Side-chain replacements in a minibinder against a bacterial DUF2384 domain-containing protein

The binder covered a mostly helical surface of this bacterial DUF2384 domain-containing protein, where aromatic and aliphatic side chains lay among charged residues and short loops. All structures here were computer models, and every effect on binding was predicted from their interfaces, never measured.

Target sequence: MDRNSTENNKKKWEALVDFISLKFGDGKKLDLQAILFLIGVNELGQGYRDFTKDEKINLLHIAICKLLSRYGYYEYIGKDEDGWPHWKTNTTLPPLKGGEQTILMKEASILYFSESGIDF

Starting 64-residue binder: PNSLAYYLKNPEFREVFESLAEDDPDFGFDDETFDAFDSLLKKLESYGPDKTFIEILKDLQKQQ

A model of the two together, with the target as the first chain:
């Protein structure tokens, strides 16, 4: 892995987090879990209604599947009757190890927002 | 299919969250985390209940 590429992703991740935290963090720095939650809410498309604890966990799972689908780890298979999107795992790829998943999710988060037209 | 028990029984889902927890000491499903999520939703709703999160971010960038 190119060291300059890794350092640029660290800087971009921090810039993304700072941008979102300034608007929504109420003086606190948001973490990866909060960013994933927000992506899940955006992907579900049901606004900002009250979500149960189970629904909040599902929102995190939706975000993870969406982000890692960029790298082929998940394949979108459609929405259920309640409008929740679903994925299946691509079993032809080796499983991601510890820090590899986090690195890819941060990279994919950067791309998710930048490709949506957000400057940070 | 939105139950916590459902998601914890899925080995793919559990493995994904276990991997995250190894890298992030703050990752978890405690009440403080869920309360923080509710606060984010309230904040987003205050900017525009009919706007997507991306639309809100774009609107906020235009104000600067």
């Amino acid at each position: 892995m190119d060291r300059n590429s890794t350092e640029n992703n660290k800087k971009k991740w921090e810039a993304l987090v700072d941008f979102i935290s300034l608007k929504f963090g109420d003086g606190k720095k948001l973490d990866l879990q909060a960013i994933l939650f927000l992506i899940g809410v955006n992907e579900l498309g049901q606004g900002y209604r009250d979500f149960t604890k189970d629904e909040k966990i599902n929102l995190l799972h939706i975000a993870i599947c969406k982000l890692l689908s960029r790298y082929g780890y998940y394949e979108y298979i459609g929405k259920d009757e309640d409008g929740w999107p679903h994925w299946k795992t691509n079993t032809t790829l080796p499983p991601l190890k510890g820090g590899e998943q986090t690195i890819l999710m941060k990279e994919a988060s950067i791309l998710y927002f930048s490709e949506s037209g957000i400057d940070f | 299919p939105n139950s916590l028990a459902y998601y914890l029984k899925n080995p793919e889902f559990r493995e994904v969250f276990e991997s995250l927890a190894e890298d992030d000491p703050d990752f978890g499903f405690d009440d403080e985390t869920f309360d923080a999520f509710d606060s984010l939703l309230k904040k987003l709703e205050s900017y525009g209940p009919d706007k997507t999160f991306i639309e809100i971010l774009k609107d906020l960038q235009k104000q600067q």

Each candidate was built on the baseline, meaning the best design so far, and compared with it. Replacements always refer to the binder, and target residues are labelled as such.

The first candidate combined V16M, L44I and K51W. V16 had touched target I64 and Q101, L44 target F24 and Y48, and the K51 backbone had hydrogen-bonded to target Y48. Predicted affinity hardly moved, so the baseline stayed. M16 reached target Y74, while I44 and W51 only grazed the surface, so gains and losses may have cancelled.

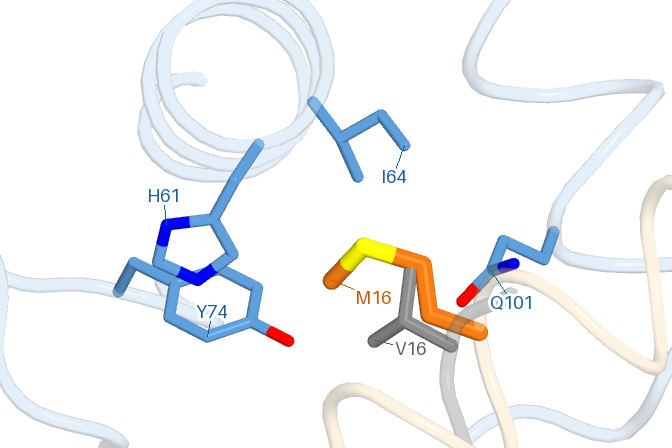
V16M near target I64, Y74 and Q101, with the old side chain gray, the new one orange and target residues blue. Each close-up shows one of several predicted models, with close polar atoms joined by dashes; the text follows the consensus of the predictions, so the two can differ.

Next came E12R and A36K. In helix 2, E12 had hydrogen-bonded to target T89, while A36 in helix 3 had no lasting partner. The pair was predicted to boost binding and became the baseline. R12 lay against target Y73, Y74 and T89 and bonded to the target L93 backbone, and K36 formed a salt bridge with target D31. Longer reach plausibly helped both.

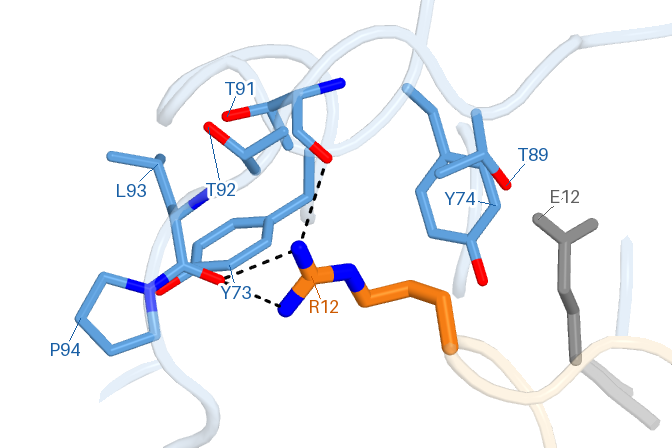
E12R with target Y73, Y74, T89 and L93.

L41K and L57Y replaced leucines that had rested on target F37, Y48 and F51 and on target F19, F113 and I118, respectively. Predicted affinity fell. K41 gained a salt bridge to target D50, and Y57 exchanged target F113 for target L16 and I20. Polar groups may have been costly in such oily surroundings.

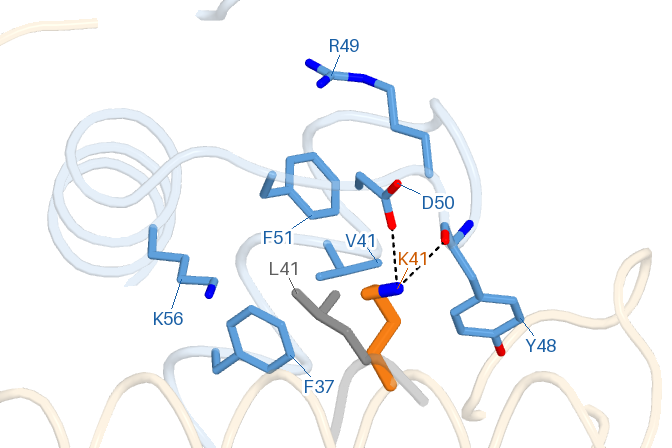
L41K among target F37, Y48, D50 and F51.

E15N and K36N altered residues that had met target P95 and D31, respectively. Predicted affinity was essentially unchanged, and the baseline was kept. Neither asparagine engaged the target firmly, which suggested that the K36 salt bridge was dispensable.

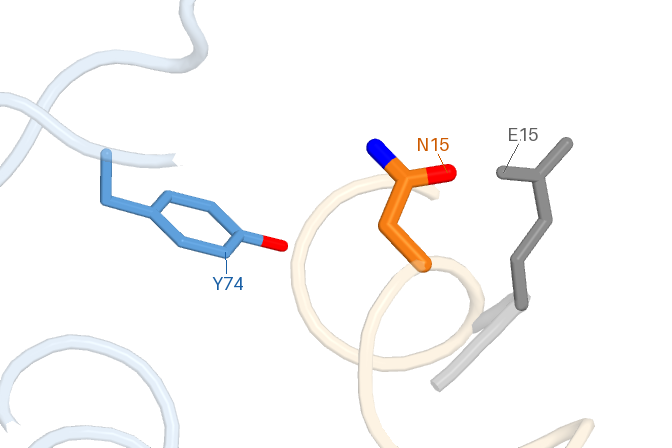
E15N near target Y74, with the old binder overlaid on the new pose.

Another candidate carried F27V and F53Y. Loop residue F27 had touched target Q33 and L60, and F53 in helix 4 had nestled among target I20, F24, L38, N42 and F113. These replacements were predicted to diminish binding. The binder shifted, V27 lost target L60, and Y53 lost target I20 while bonding to the backbone of target L38 and I39. The pocket may have accommodated a hydroxyl poorly.

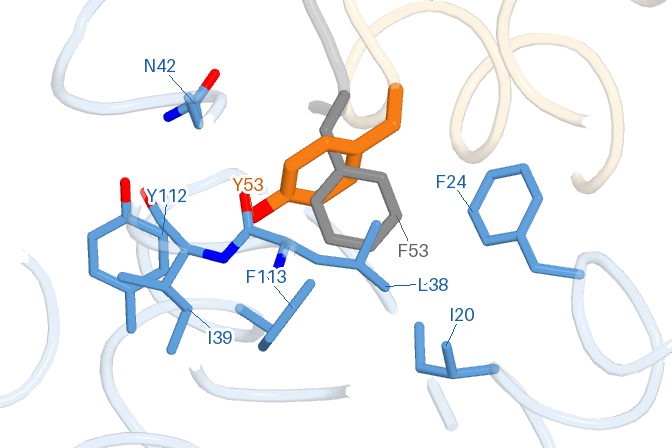
F53Y among target I20, F24, L38, I39 and F113.

L4A and L60S shortened a helix 1 leucine lying against target I57 and a helix 4 leucine beside target K23. Predicted affinity was lower. A4 touched target D54 instead, and S60 stayed by target K23. Both probably buried less hydrophobic surface.

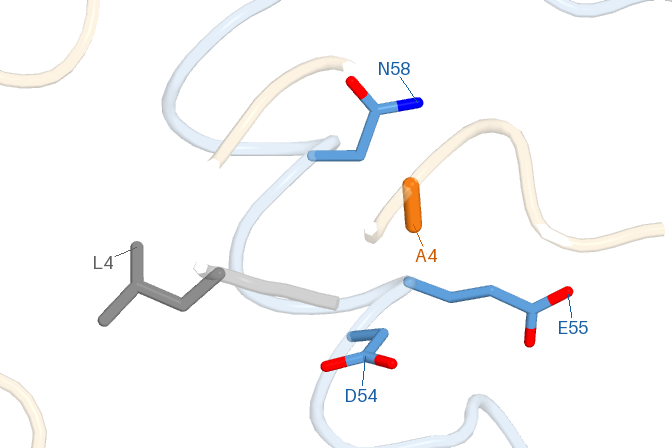
L4A near target D54, E55 and N58, with the old binder overlaid on the new pose.

Y7F came with E45A. Y7 had contacted target I57 and H61 and hydrogen-bonded to target N58, while E45 had leaned on target Y48. Here predicted affinity fell. A45 still met target Y48, but F7 had no stable contact, so the hydroxyl may have helped hold helix 1 down in this pose.

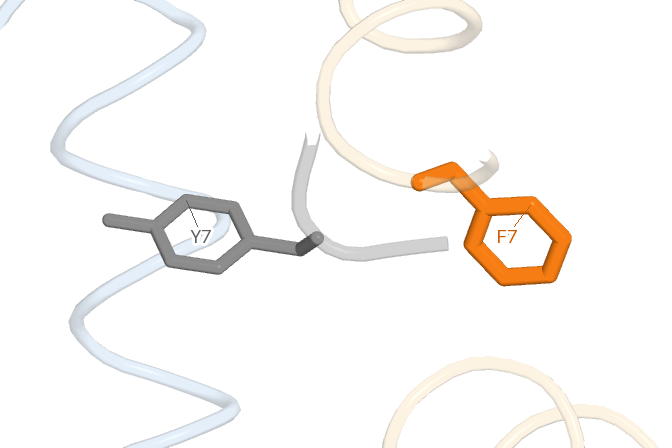
Y7F with the old binder overlaid on the new pose and no target residue near enough to draw.

P49W and I54N followed. P49 had made a backbone hydrogen bond with target Y48, and I54 had fitted against target N42, F113, S116 and I118. Predicted affinity fell sharply. W49 merely brushed the target loop, and N54 hydrogen-bonded to target S116 but gave up the hydrophobic contacts, apparently a poor exchange.

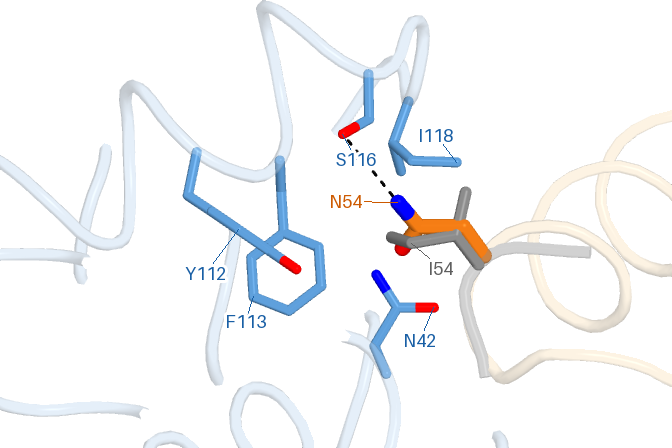
I54N beside target N42, F113, S116 and I118.

In the candidate with L41F and T52I, the old leucine had sat on target F37, Y48 and F51, and the threonine had hydrogen-bonded to target N42. The combination was predicted to diminish binding. F41 met target V41 and K56 but left target F51, and I52 could not supply the side-chain hydrogen bond. Either could have been responsible.

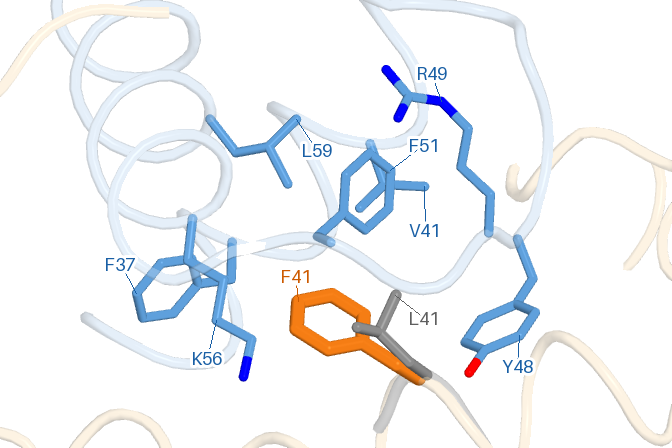
L41F among target F37, V41, Y48, F51 and K56.

L4I and F53E changed the leucine on target I57 and the phenylalanine in the pocket lined by target I20, F24 and F113. Predicted affinity was far lower. I4 lost steady contact, and E53 lost those pocket walls, remaining against target L38 and N42 and touching target V41. A carboxylate was probably a poor substitute for a buried ring.

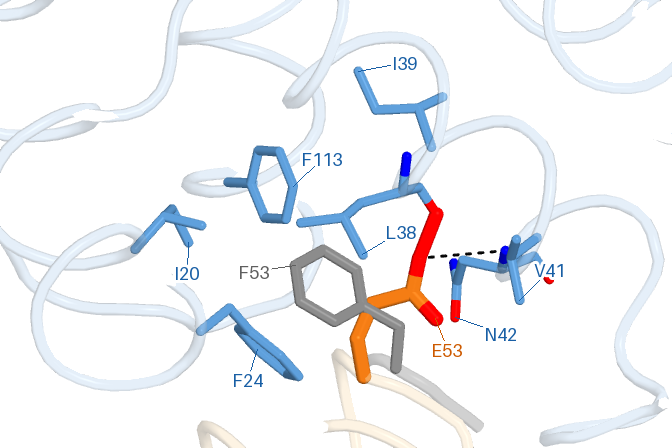
F53E with target I20, F24, L38, N42 and F113.

L4M returned to the contact with target I57, alongside Q61L, where glutamine had touched target F19 and bonded to the target D119 backbone. Predicted affinity held level, leaving the baseline in place. M4 preserved its contact, and L61 traded the hydrogen bond for contact with target I118, seemingly an even swap.

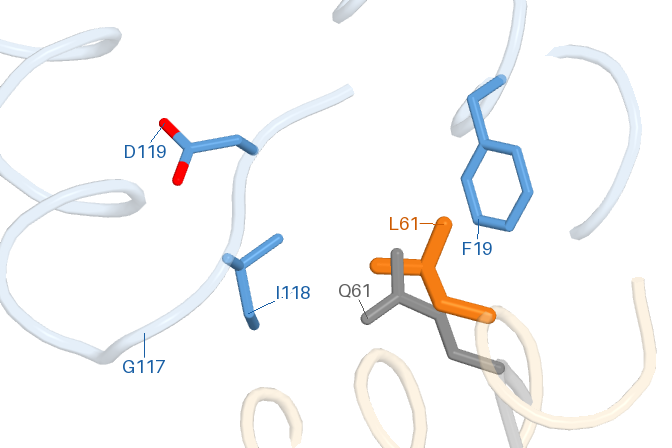
Q61L near target F19, I118 and D119.

P1G, L20F and T33F arrived together. P1 had touched target D54 and E55, L20 had met target T102, and T33 had only skimmed target Q33. Predicted affinity rose, and all three entered the baseline. G1 made little contact, but F20 and F33 both settled against target Q33 and L60, with F20 also reaching target L36. The rings plausibly covered this patch better. The binder also shifted, bringing its Y6 into a hydrogen bond with target D54 as Y7 left target N58.

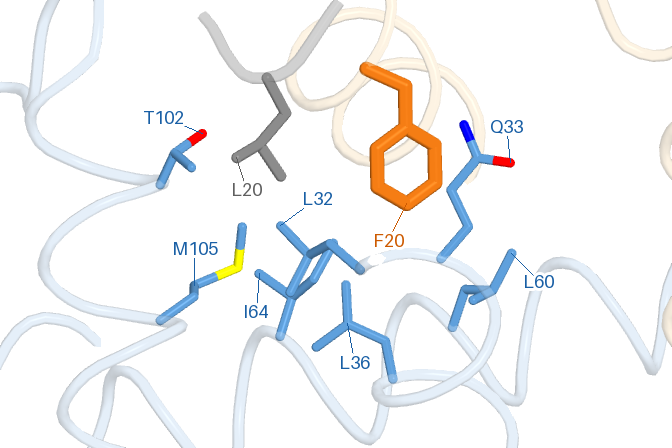
L20F with target Q33, L36, L60 and T102.

Y6F and F33T then altered the tyrosine bonded to target D54 and the ring against target Q33 and L60. They were predicted to diminish binding greatly. F6 had no persistent partner and T33 scarcely reached the target, so the lost hydroxyl, the lost ring or both may have mattered.

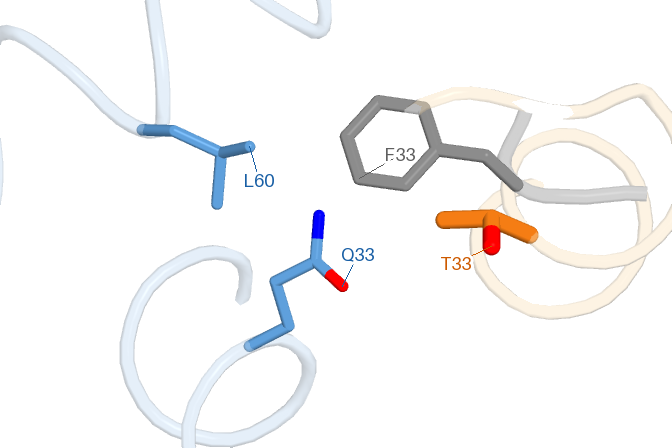
F33T beside target Q33 and L60.

F37L was paired with G48D. Binder F37 had spanned target Q33, F37, K56 and L60, while loop residue G48 had just grazed target Y48. Predicted affinity was higher, making this the baseline. L37 retained only target F37, and D48 had no regular contact. Binder L40 and L44 gained target F37 and V41, respectively, perhaps reflecting better seating of helix 3, but the contacts did not clearly explain the gain.

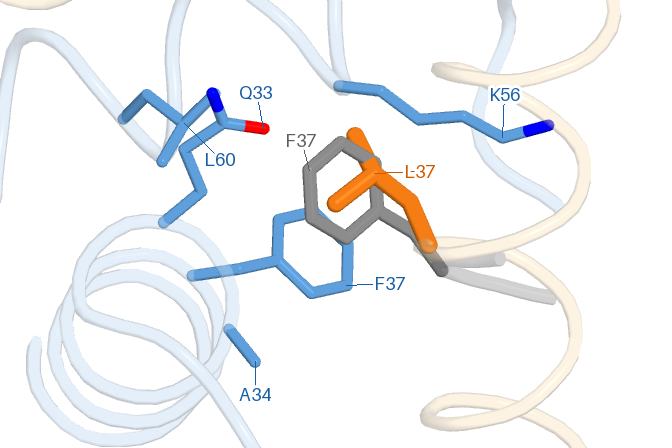
F37L among target Q33, F37, K56 and L60.

D38Q and Q64D changed an aspartate salt-bridged to target K56 and a terminal glutamine faintly touching target K23. No real change in binding was predicted, and neither was kept. Q38 still hydrogen-bonded to target K56, while D64 formed a salt bridge with target K23, possibly offsetting the one lost.

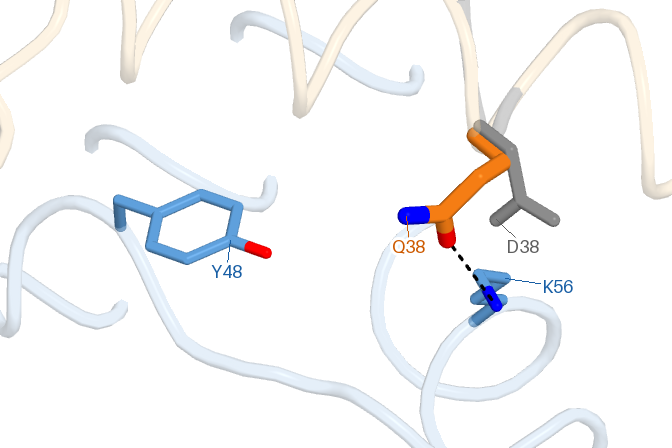
D38Q near target Y48 and K56.

Y6M and L41I replaced the hydrogen-bond donor to target D54 and the leucine on target F37, Y48 and F51. Predicted affinity fell steeply. I41 kept the same partners, whereas M6 disengaged and binder F13 lost target D54 and I57. As with Y6F, losing the hydroxyl was a plausible cause, though it was never tested alone.

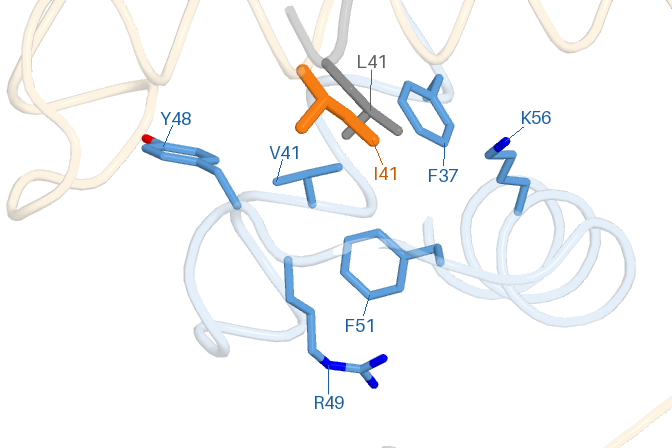
L41I among target F37, Y48 and F51.

F13I, V16L and F53R were combined next. F13 had touched target D54, I57 and N58, V16 target I57, L60 and H61, and F53 its pocket around target F24 and F113. Predicted affinity was much lower. I13 kept only target I57, L16 moved to target L60 and I64, and R53 touched just target V41 and N42. Vacating the pocket probably contributed, as with glutamate.

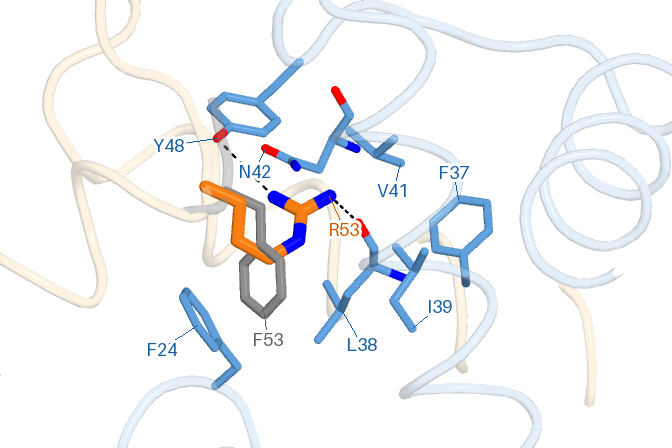
F53R with target F24, L38, V41 and N42.

The best design overall was the F37L and G48D candidate, which also inherited E12R, A36K, P1G, L20F and T33F. Its predicted affinity was far higher than that of the start, and its interface was modelled with confidence.

Final binder: GNSLAYYLKNPRFREVFESFAEDDPDFGFDDEFFDKLDSLLKKLESYDPDKTFIEILKDLQKQQ

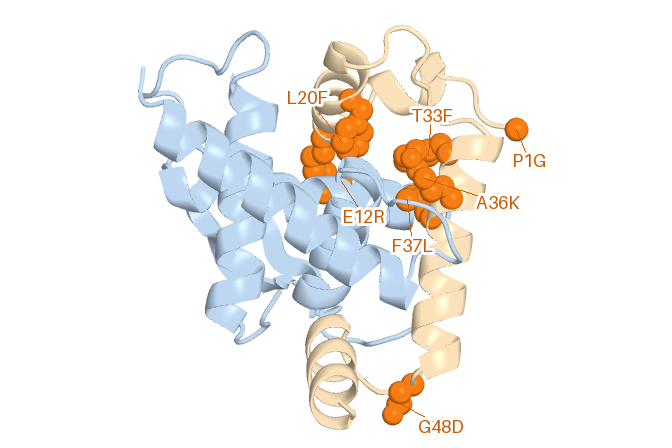
The final complex, with the target pale blue, the binder pale orange and side chains differing from the start as orange spheres.

Overall, the predictions favored a hydrophobic core on binder helices 3 and 4: phenylalanine at 53 in the pocket of target I20, F24, L38 and F113, isoleucine at 54 and leucine at 57 against target F113 and I118, and leucines at 37 and 41 by target F37. They also favored binder F20 and F33 over target L60, with F13 and V16 along target I57. Among polar contacts, the preferred design retained binder Y6 bonded to target D54 and T52 to target N42, and placed R12 against target H61, while the salt bridges from binder positions 36 and 38 appeared negotiable.

Since replacements always came in groups, individual roles remained inferences. The predictions argued most consistently against polar or charged side chains in the core, even when they made new hydrogen bonds, against replacing binder L41 or F53, and against removing the Y6 hydroxyl.